Student: The target is adenylyl-sulfate kinase from Pseudodesulfovibrio piezophilus: MKKKLPRSIRRKASGPGDGSNMTPRHNRQFRGEIGRLEREKRNGHRAVTLWFTGLSGAGKSTIAHAVEKRLFDQGRNVYTFDGDNVRHGLCGDLSFSRKDRAENIRRIGEMTKLFMDAGTLCLCAFITPRHEVQKALRALHSEGDFHLIHVDCPVEVCESRDVKGYYKLAREGKIKNYTGISAPYEAPENPDLYLDSDRQSLEECVDNVMAYLEDKIML

The starting design is a 64-residue minibinder: MITLNVDLSKLTPEELETLASIFKEAIASGEMSMKDVAEQLKKGFGAPSSEEALEKFRKALERR

Predicted complex (target, then binder):
Amino acid sequence: MKKKLPRSIRRKASGPGDGSNMTPRHNRQFRGEIGRLEREKRNGHRAVTLWFTGLSGAGKSTIAHAVEKRLFDQGRNVYTFDGDNVRHGLCGDLSFSRKDRAENIRRIGEMTKLFMDAGTLCLCAFITPRHEVQKALRALHSEGDFHLIHVDCPVEVCESRDVKGYYKLAREGKIKNYTGISAPYEAPENPDLYLDSDRQSLEECVDNVMAYLEDKIML
Amino acid sequence: MITLNVDLSKLTPEELETLASIFKEAIASGEMSMKDVAEQLKKGFGAPSSEEALEKFRKALERR
Repeated sequence: MKKKLPRSIRRKASGPGDGSNMTPRHNRQFRGEIGRLEREKRNGHRAVTLWFTGLSGAGKSTIAHAVEKRLFDQGRNVYTFDGDNVRHGLCGDLSFSRKDRAENIRRIGEMTKLFMDAGTLCLCAFITPRHEVQKALRALHSEGDFHLIHVDCPVEVCESRDVKGYYKLAREGKIKNYTGISAPYEAPENPDLYLDSDRQSLEECVDNVMAYLEDKIML
Repeated sequence: MITLNVDLSKLTPEELETLASIFKEAIASGEMSMKDVAEQLKKGFGAPSSEEALEKFRKALERR
């Protein structure tokens, strides 16, 4: 039977010129606590957040779920947040309401940080049309933890795919300030990755995300 | 933020479900709060309170 290094951290005495041999070391070494680093090491990858922004119908959720499948098949700890599955967590309890939009964004950012602390790759697929919100989300995360992905698709193409009638309600004037119709989409000025989902196939978009992510999750 | 320009009692059940999805996306995108949604629903139903408007919306989304 092949003997492997134990999961516990080995203790090693310091060299002869170090006074630690004569002094108890109980407060100089931090060990035994399970944190994000230990979880990432067990998972074999870093945990980060990928945030896909773009118009409704641009392909954000489709791309995110395809990336999730690739990461899952590689044995990664990954989870996708989009409008469909978030409704059970954010809108399932109507008493959940808060005073303003800034608090809702802060709570979403705290959620992604908790998942990353647990070692989970977070894939978020939401329109996120304003620079103010894009900036706030990035500011909530530590350097290297948040990656903004612009999924670019002309509104006319997105609208042609309006299976659920979102653009129809806006075009009929039943709602106002719908992004891409009667409110602007503020394209990210400095996205971490740009995808042209009109010209690139789904597979090309997914390949580009996987290539971008490779060195971001390497230990 | 998204605003309503319609009497909600005149929307089809399918349109009401579409609207619910739009509001959920707007909340997740930081464009609306639940308070904002409740105020839009109050206006769209002509309800006396946000609580009553939310209840009307919930009932209208049920398939019966």

Where does it sit?

Tutor: Across the target strand carrying F126 and I127, the loop after it, a helix bearing R101, and the stretch from K164 to Y178. These structures and every change in binding are computed predictions, not observations.

Student: Binder E25, in helix 1, rests against target F126 and I127 and hydrogen-bonds to the I127 backbone. Assume E25F is introduced. Is binding predicted to drop?

Tutor: Yes, it's predicted to drop. The ring lies against target G83, D84 and Y166 instead, and binder S29 and G30 lose their hydrogen bonds to the target. The glutamate probably anchors this whole segment.

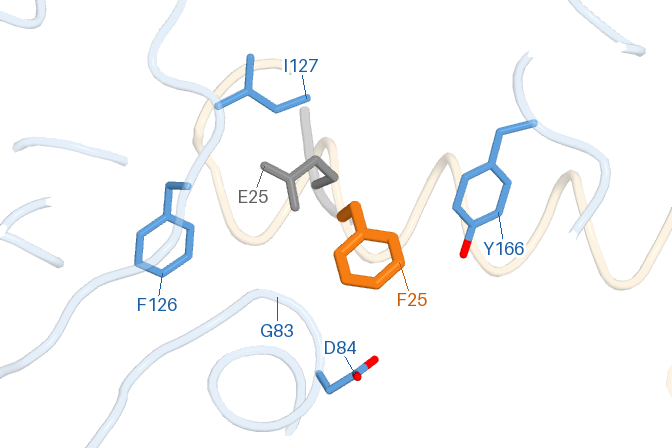
E25F, with the old side chain gray, the new one orange, and target G83, D84, F126, I127 and Y166 blue. These views use one predicted model apiece and draw its polar contacts as dashes; the text goes by what most predictions agree on, which may be fewer bonds.

Student: Binder E15, in helix 1, touches target L169 and forms a salt bridge with K174, though it sits near the negative E172. Would you keep the E15F mutant or drop it?

Tutor: Drop it; predicted binding suffers badly. No reliable pose emerges, but the salt bridge may matter more than any repulsion from E172.

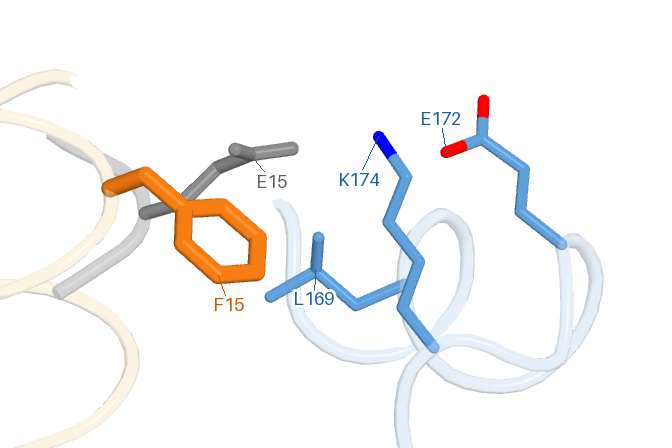
E15F beside target L169, E172 and K174.

Student: Binder T18, in helix 1, hydrogen-bonds to the target's K164 backbone and contacts G165, Y166 and L169. Say what T18A does to the interaction.

Tutor: It tightens the predicted interaction, so this becomes the best design so far. Alanine keeps only the Y166 contact, while binder I2 gains one with target Y178. A small, helix-favoring residue may seat well enough to outweigh the lost hydrogen bond.

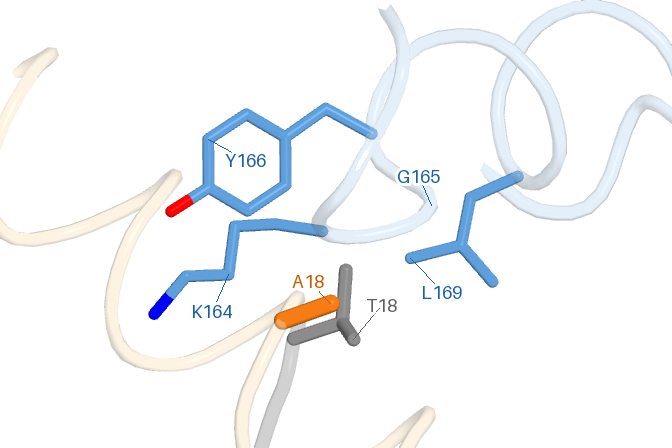
T18A with target K164, G165, Y166 and L169.

Student: With T18A in place, the backbone of binder M1, in the opening loop, hydrogen-bonds to target N177. What does M1Y do to the strength of the complex?

Tutor: It's predicted to weaken it greatly, leaving the binder's placement uncertain. Tyrosine could make the same backbone bond, so that contact doesn't explain it.

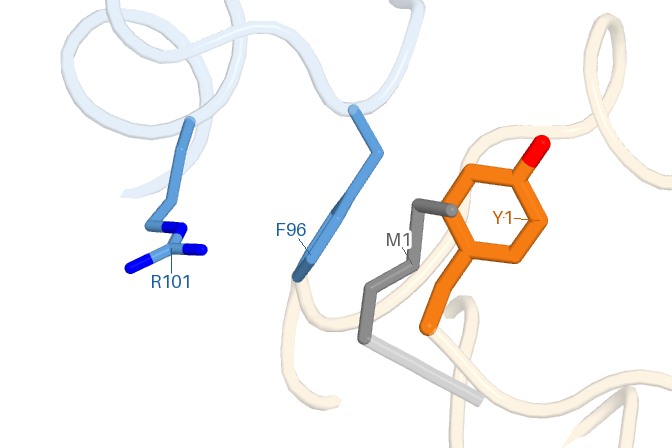
M1Y near target F96 and R101.

Student: Back to binder E15 and its salt bridge to target K174. Would the E15H mutant lose grip?

Tutor: Yes, its modelled grip loosens sharply, with no dependable pose. Histidine is mostly neutral, so, like phenylalanine, it probably can't replace the negative charge.

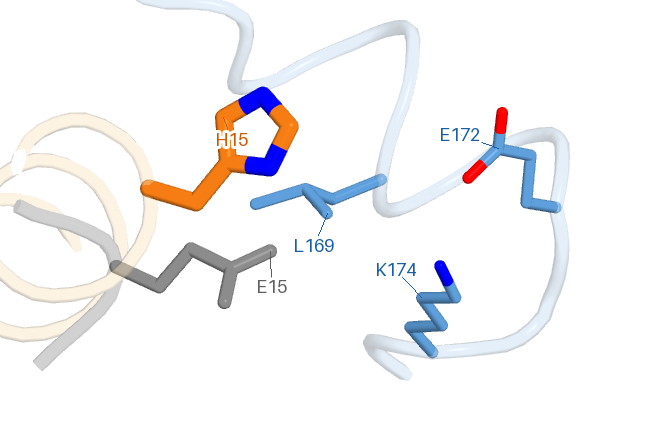
E15H beside target L169, E172 and K174.

Student: Binder E25 bonds to the target's I127 backbone, and binder E31, in the loop after helix 1, touches target P129 and forms a salt bridge with R130. Would you expect E25D+E31Y to help engagement?

Tutor: No, it's expected to hinder it severely, and the bound arrangement is unclear. Aspartate shortens the reach and tyrosine removes a charge; either or both could be responsible.

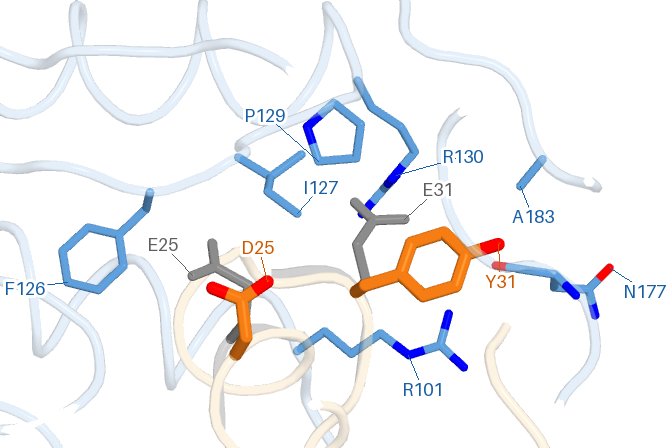
E25D+E31Y laid onto the earlier pose, with target R101, F126, I127, P129 and R130.

Student: Binder L4, in the opening loop, only grazes target K174 and I175, while binder E25 lies against target F126 and I127. Assume L4F+E25Y is introduced. Is binding predicted to drop?

Tutor: Yes, it's predicted to drop steeply, with no trustworthy pose. E25F makes another ring at 25 suspect, but L4F could contribute.

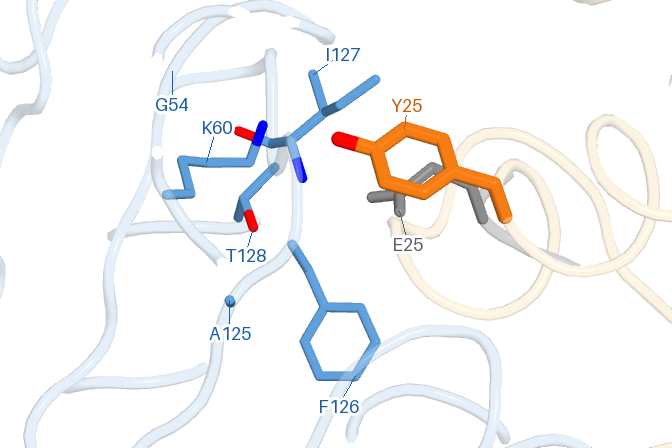
E25Y laid onto the earlier pose, with target A125, F126, I127 and T128.

Student: Binder S29, ending helix 1, hydrogen-bonds to the backbone of target I127 and T128. Keep S29D or drop it?

Tutor: Drop it; computed binding suffers greatly. Aspartate keeps those bonds and touches target F126 and I127, but the binder shifts. Its E25 loses the F126 contact and I127 bond, and its D36 loses a salt bridge to target R101. Extra charge so near E25 may force that rearrangement.

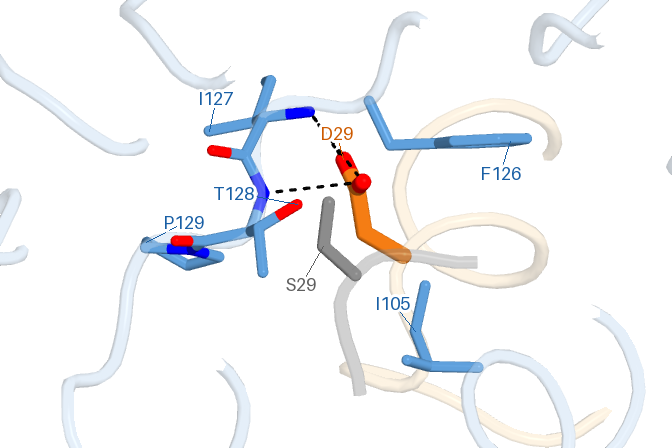
S29D among target I105, F126, I127, T128 and P129.

Student: Say what S29F, replacing that same backbone-bonding serine, does to the interaction.

Tutor: It loosens the predicted interaction. The ring reaches target W51 and F126, and the binder's I27 backbone bonds to target N104. However, binder E25 and A28 come off F126, and binder I22 leaves target I175. The bulk seems to displace its neighbors.

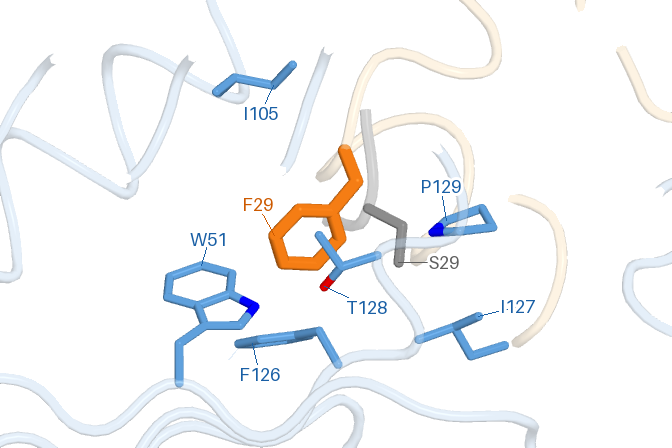
S29F with target W51, F126, I127 and T128.

Student: What does E25N, replacing the binder glutamate that bonds to target I127, do to the strength of the complex?

Tutor: It weakens the modelled complex severely, and no convincing pose remains. Polarity alone seems insufficient; glutamate's length, charge or both probably matter.

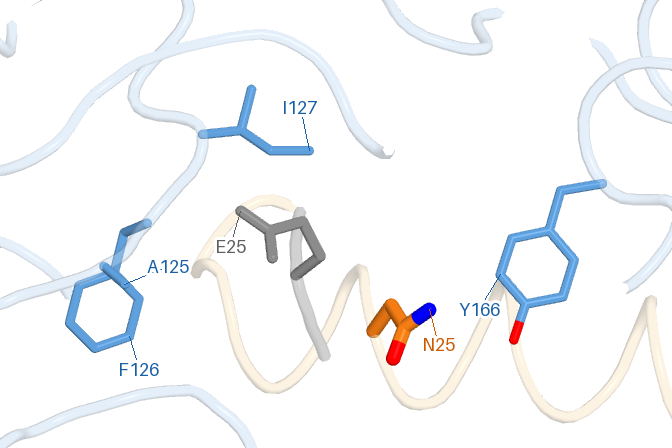
E25N near target A125, F126, I127 and Y166.

Student: If S29W replaces the binder serine that bonds to target I127 and T128, does the mutant lose grip?

Tutor: Yes, its predicted grip loosens. Tryptophan lies along target F126 through P129 without serine's hydrogen bonds. Binder I2, I22 and E31 lose contact with target Y178, I175 and P129, respectively, again suggesting crowding.

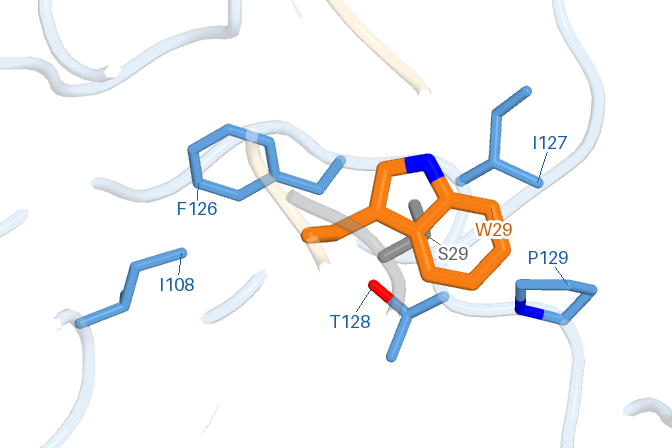
S29W among target I108, F126, I127, T128 and P129.

Student: Binder D36, in helix 2, forms a salt bridge with target R101. Would you expect D36S to help engagement?

Tutor: No, it's expected to hinder it greatly. Serine makes no lasting contact with the target, probably because it is short and has no charge to attract the arginine.

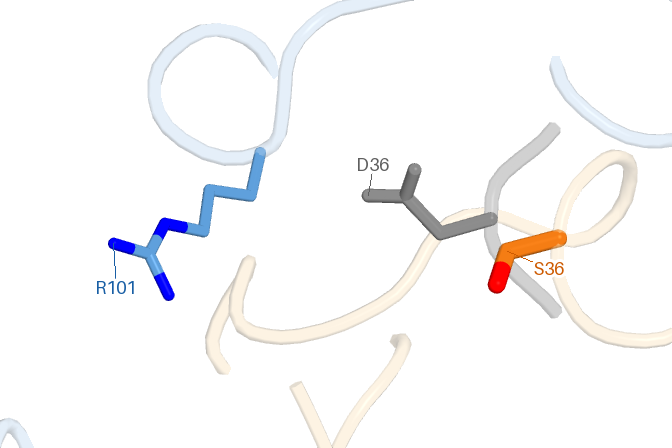
D36S with target R101.

Student: Binder I22, in helix 1, nestles against target Y166, I175 and Y178, and binder E31 pairs with target R130. Assume I22V+E31Q is introduced. Is binding predicted to drop?

Tutor: Yes, it's predicted to fall sharply, and the binder can't be placed reliably. Valine trims hydrophobic bulk and glutamine removes a charge, but their effects can't be separated here.

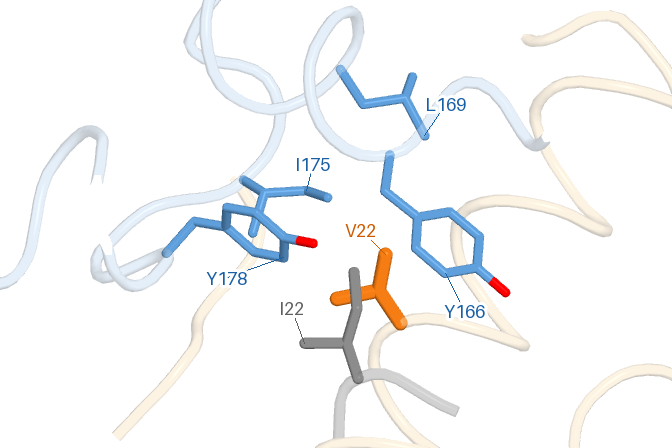
I22V beside target Y166, L169, I175 and Y178.

Student: Binder M1 holds target N177 through its backbone. Would you keep M1L or drop it?

Tutor: Drop it; predicted binding suffers heavily, and the pose is in doubt. Methionine's flexible, unbranched chain may fit where leucine and tyrosine don't, though the contacts don't show why.

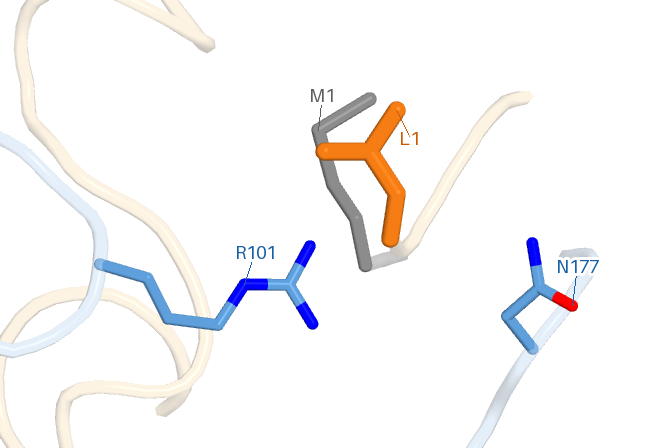
M1L near target R101 and N177.

Student: Binder T3, in the opening loop, bonds backbone to backbone with target K176, and binder D36 pairs with target R101. Say what T3E+D36E does to the interaction.

Tutor: It tightens the predicted interaction, so both mutations join T18A in the best design so far. The same contacts persist. E36 may reach R101 more comfortably, or E3 may suit the lysine-rich target loop, but neither can be credited alone.

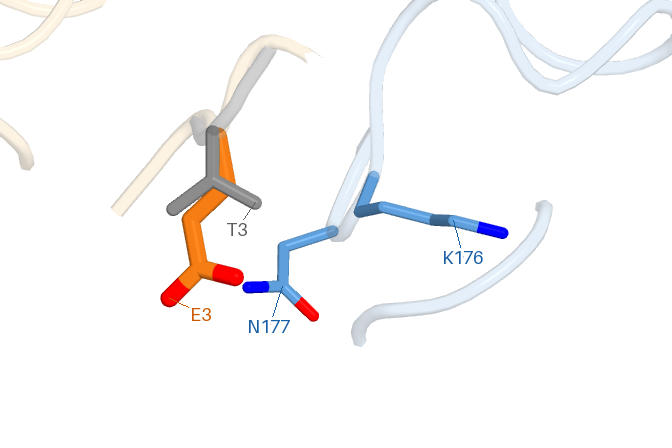
T3E with target K176 and N177.

Student: Binder A28, in helix 1, touches target F126. What does A28L do to the strength of the complex?

Tutor: Nothing notable in the prediction, so alanine stays. Leucine keeps F126 and adds target V86; there seems to be room, but the added contact brings no clear benefit.

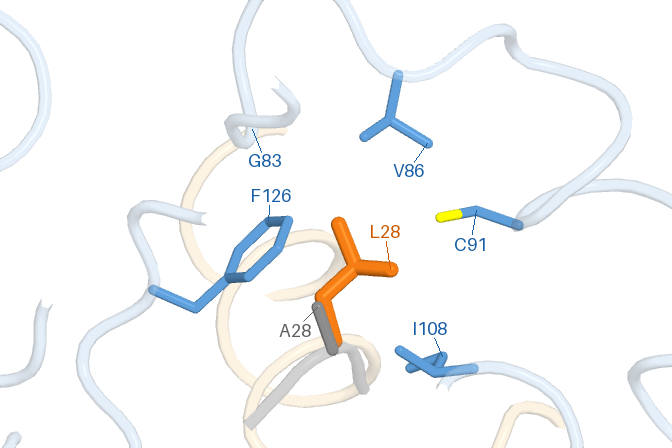
A28L among target G83, V86, C91, I108 and F126.

Student: Binder F23, in helix 1, leans on target L90. Would the F23V mutant lose grip?

Tutor: Yes, its computed grip loosens greatly. Valine has no stable contact with the target, and binder L11 comes off target K174. The larger side chain is probably needed to reach L90.

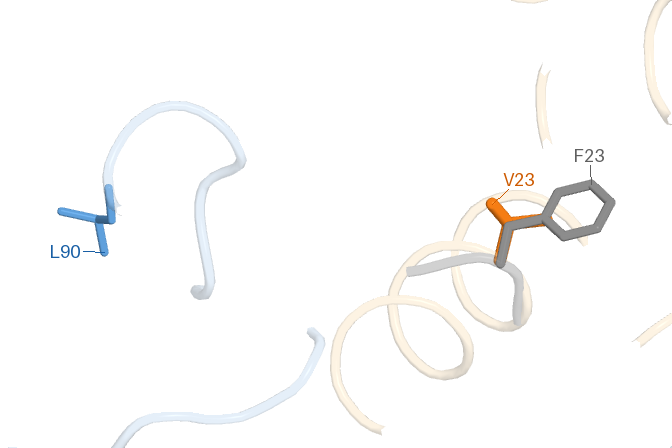
F23V beside target L90.

Student: Which design comes out best overall?

Tutor: T3E+T18A+D36E, with a confidently modelled interface and far better predicted binding than the start: MIELNVDLSKLTPEELEALASIFKEAIASGEMSMKEVAEQLKKGFGAPSSEEALEKFRKALERR

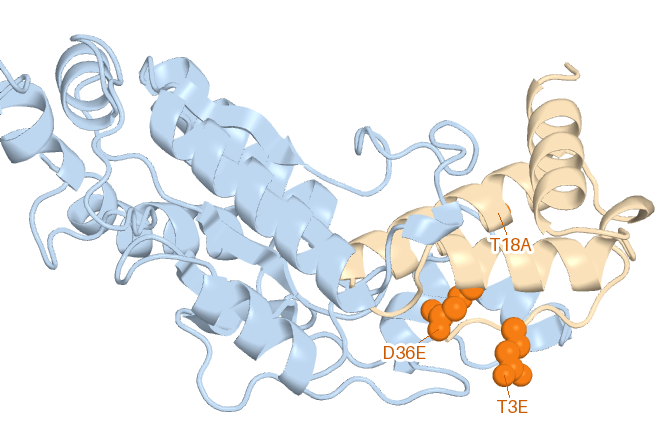
The final complex, with the target pale blue, the binder pale orange, and the T3E, T18A and D36E side chains as orange spheres.

Student: So what does this target want from a binder?

Tutor: The predictions favor acidic side chains facing its positive ones: binder E15, E31 and E36 against target K174, R130 and R101, respectively. They favor glutamate at binder 25 and a small serine at 29 to hydrogen-bond to the target backbone around I127.

For packing, they favor binder A18 against target Y166, binder I22 against target Y166 and Y178, and a large hydrophobic residue at binder 23 against target L90. The binder's opening loop follows the target's G173 to N177 through backbone hydrogen bonds, with methionine preferred at 1 and glutamate carried at 3. The evidence for binder E3, I22 and E31, and for glutamate over aspartate at 36, comes only from paired mutations.

In the binder, the predictions argue against removing the charge at 15 or 36, replacing M1 or E25, adding bulk or negative charge at 29, and shrinking F23.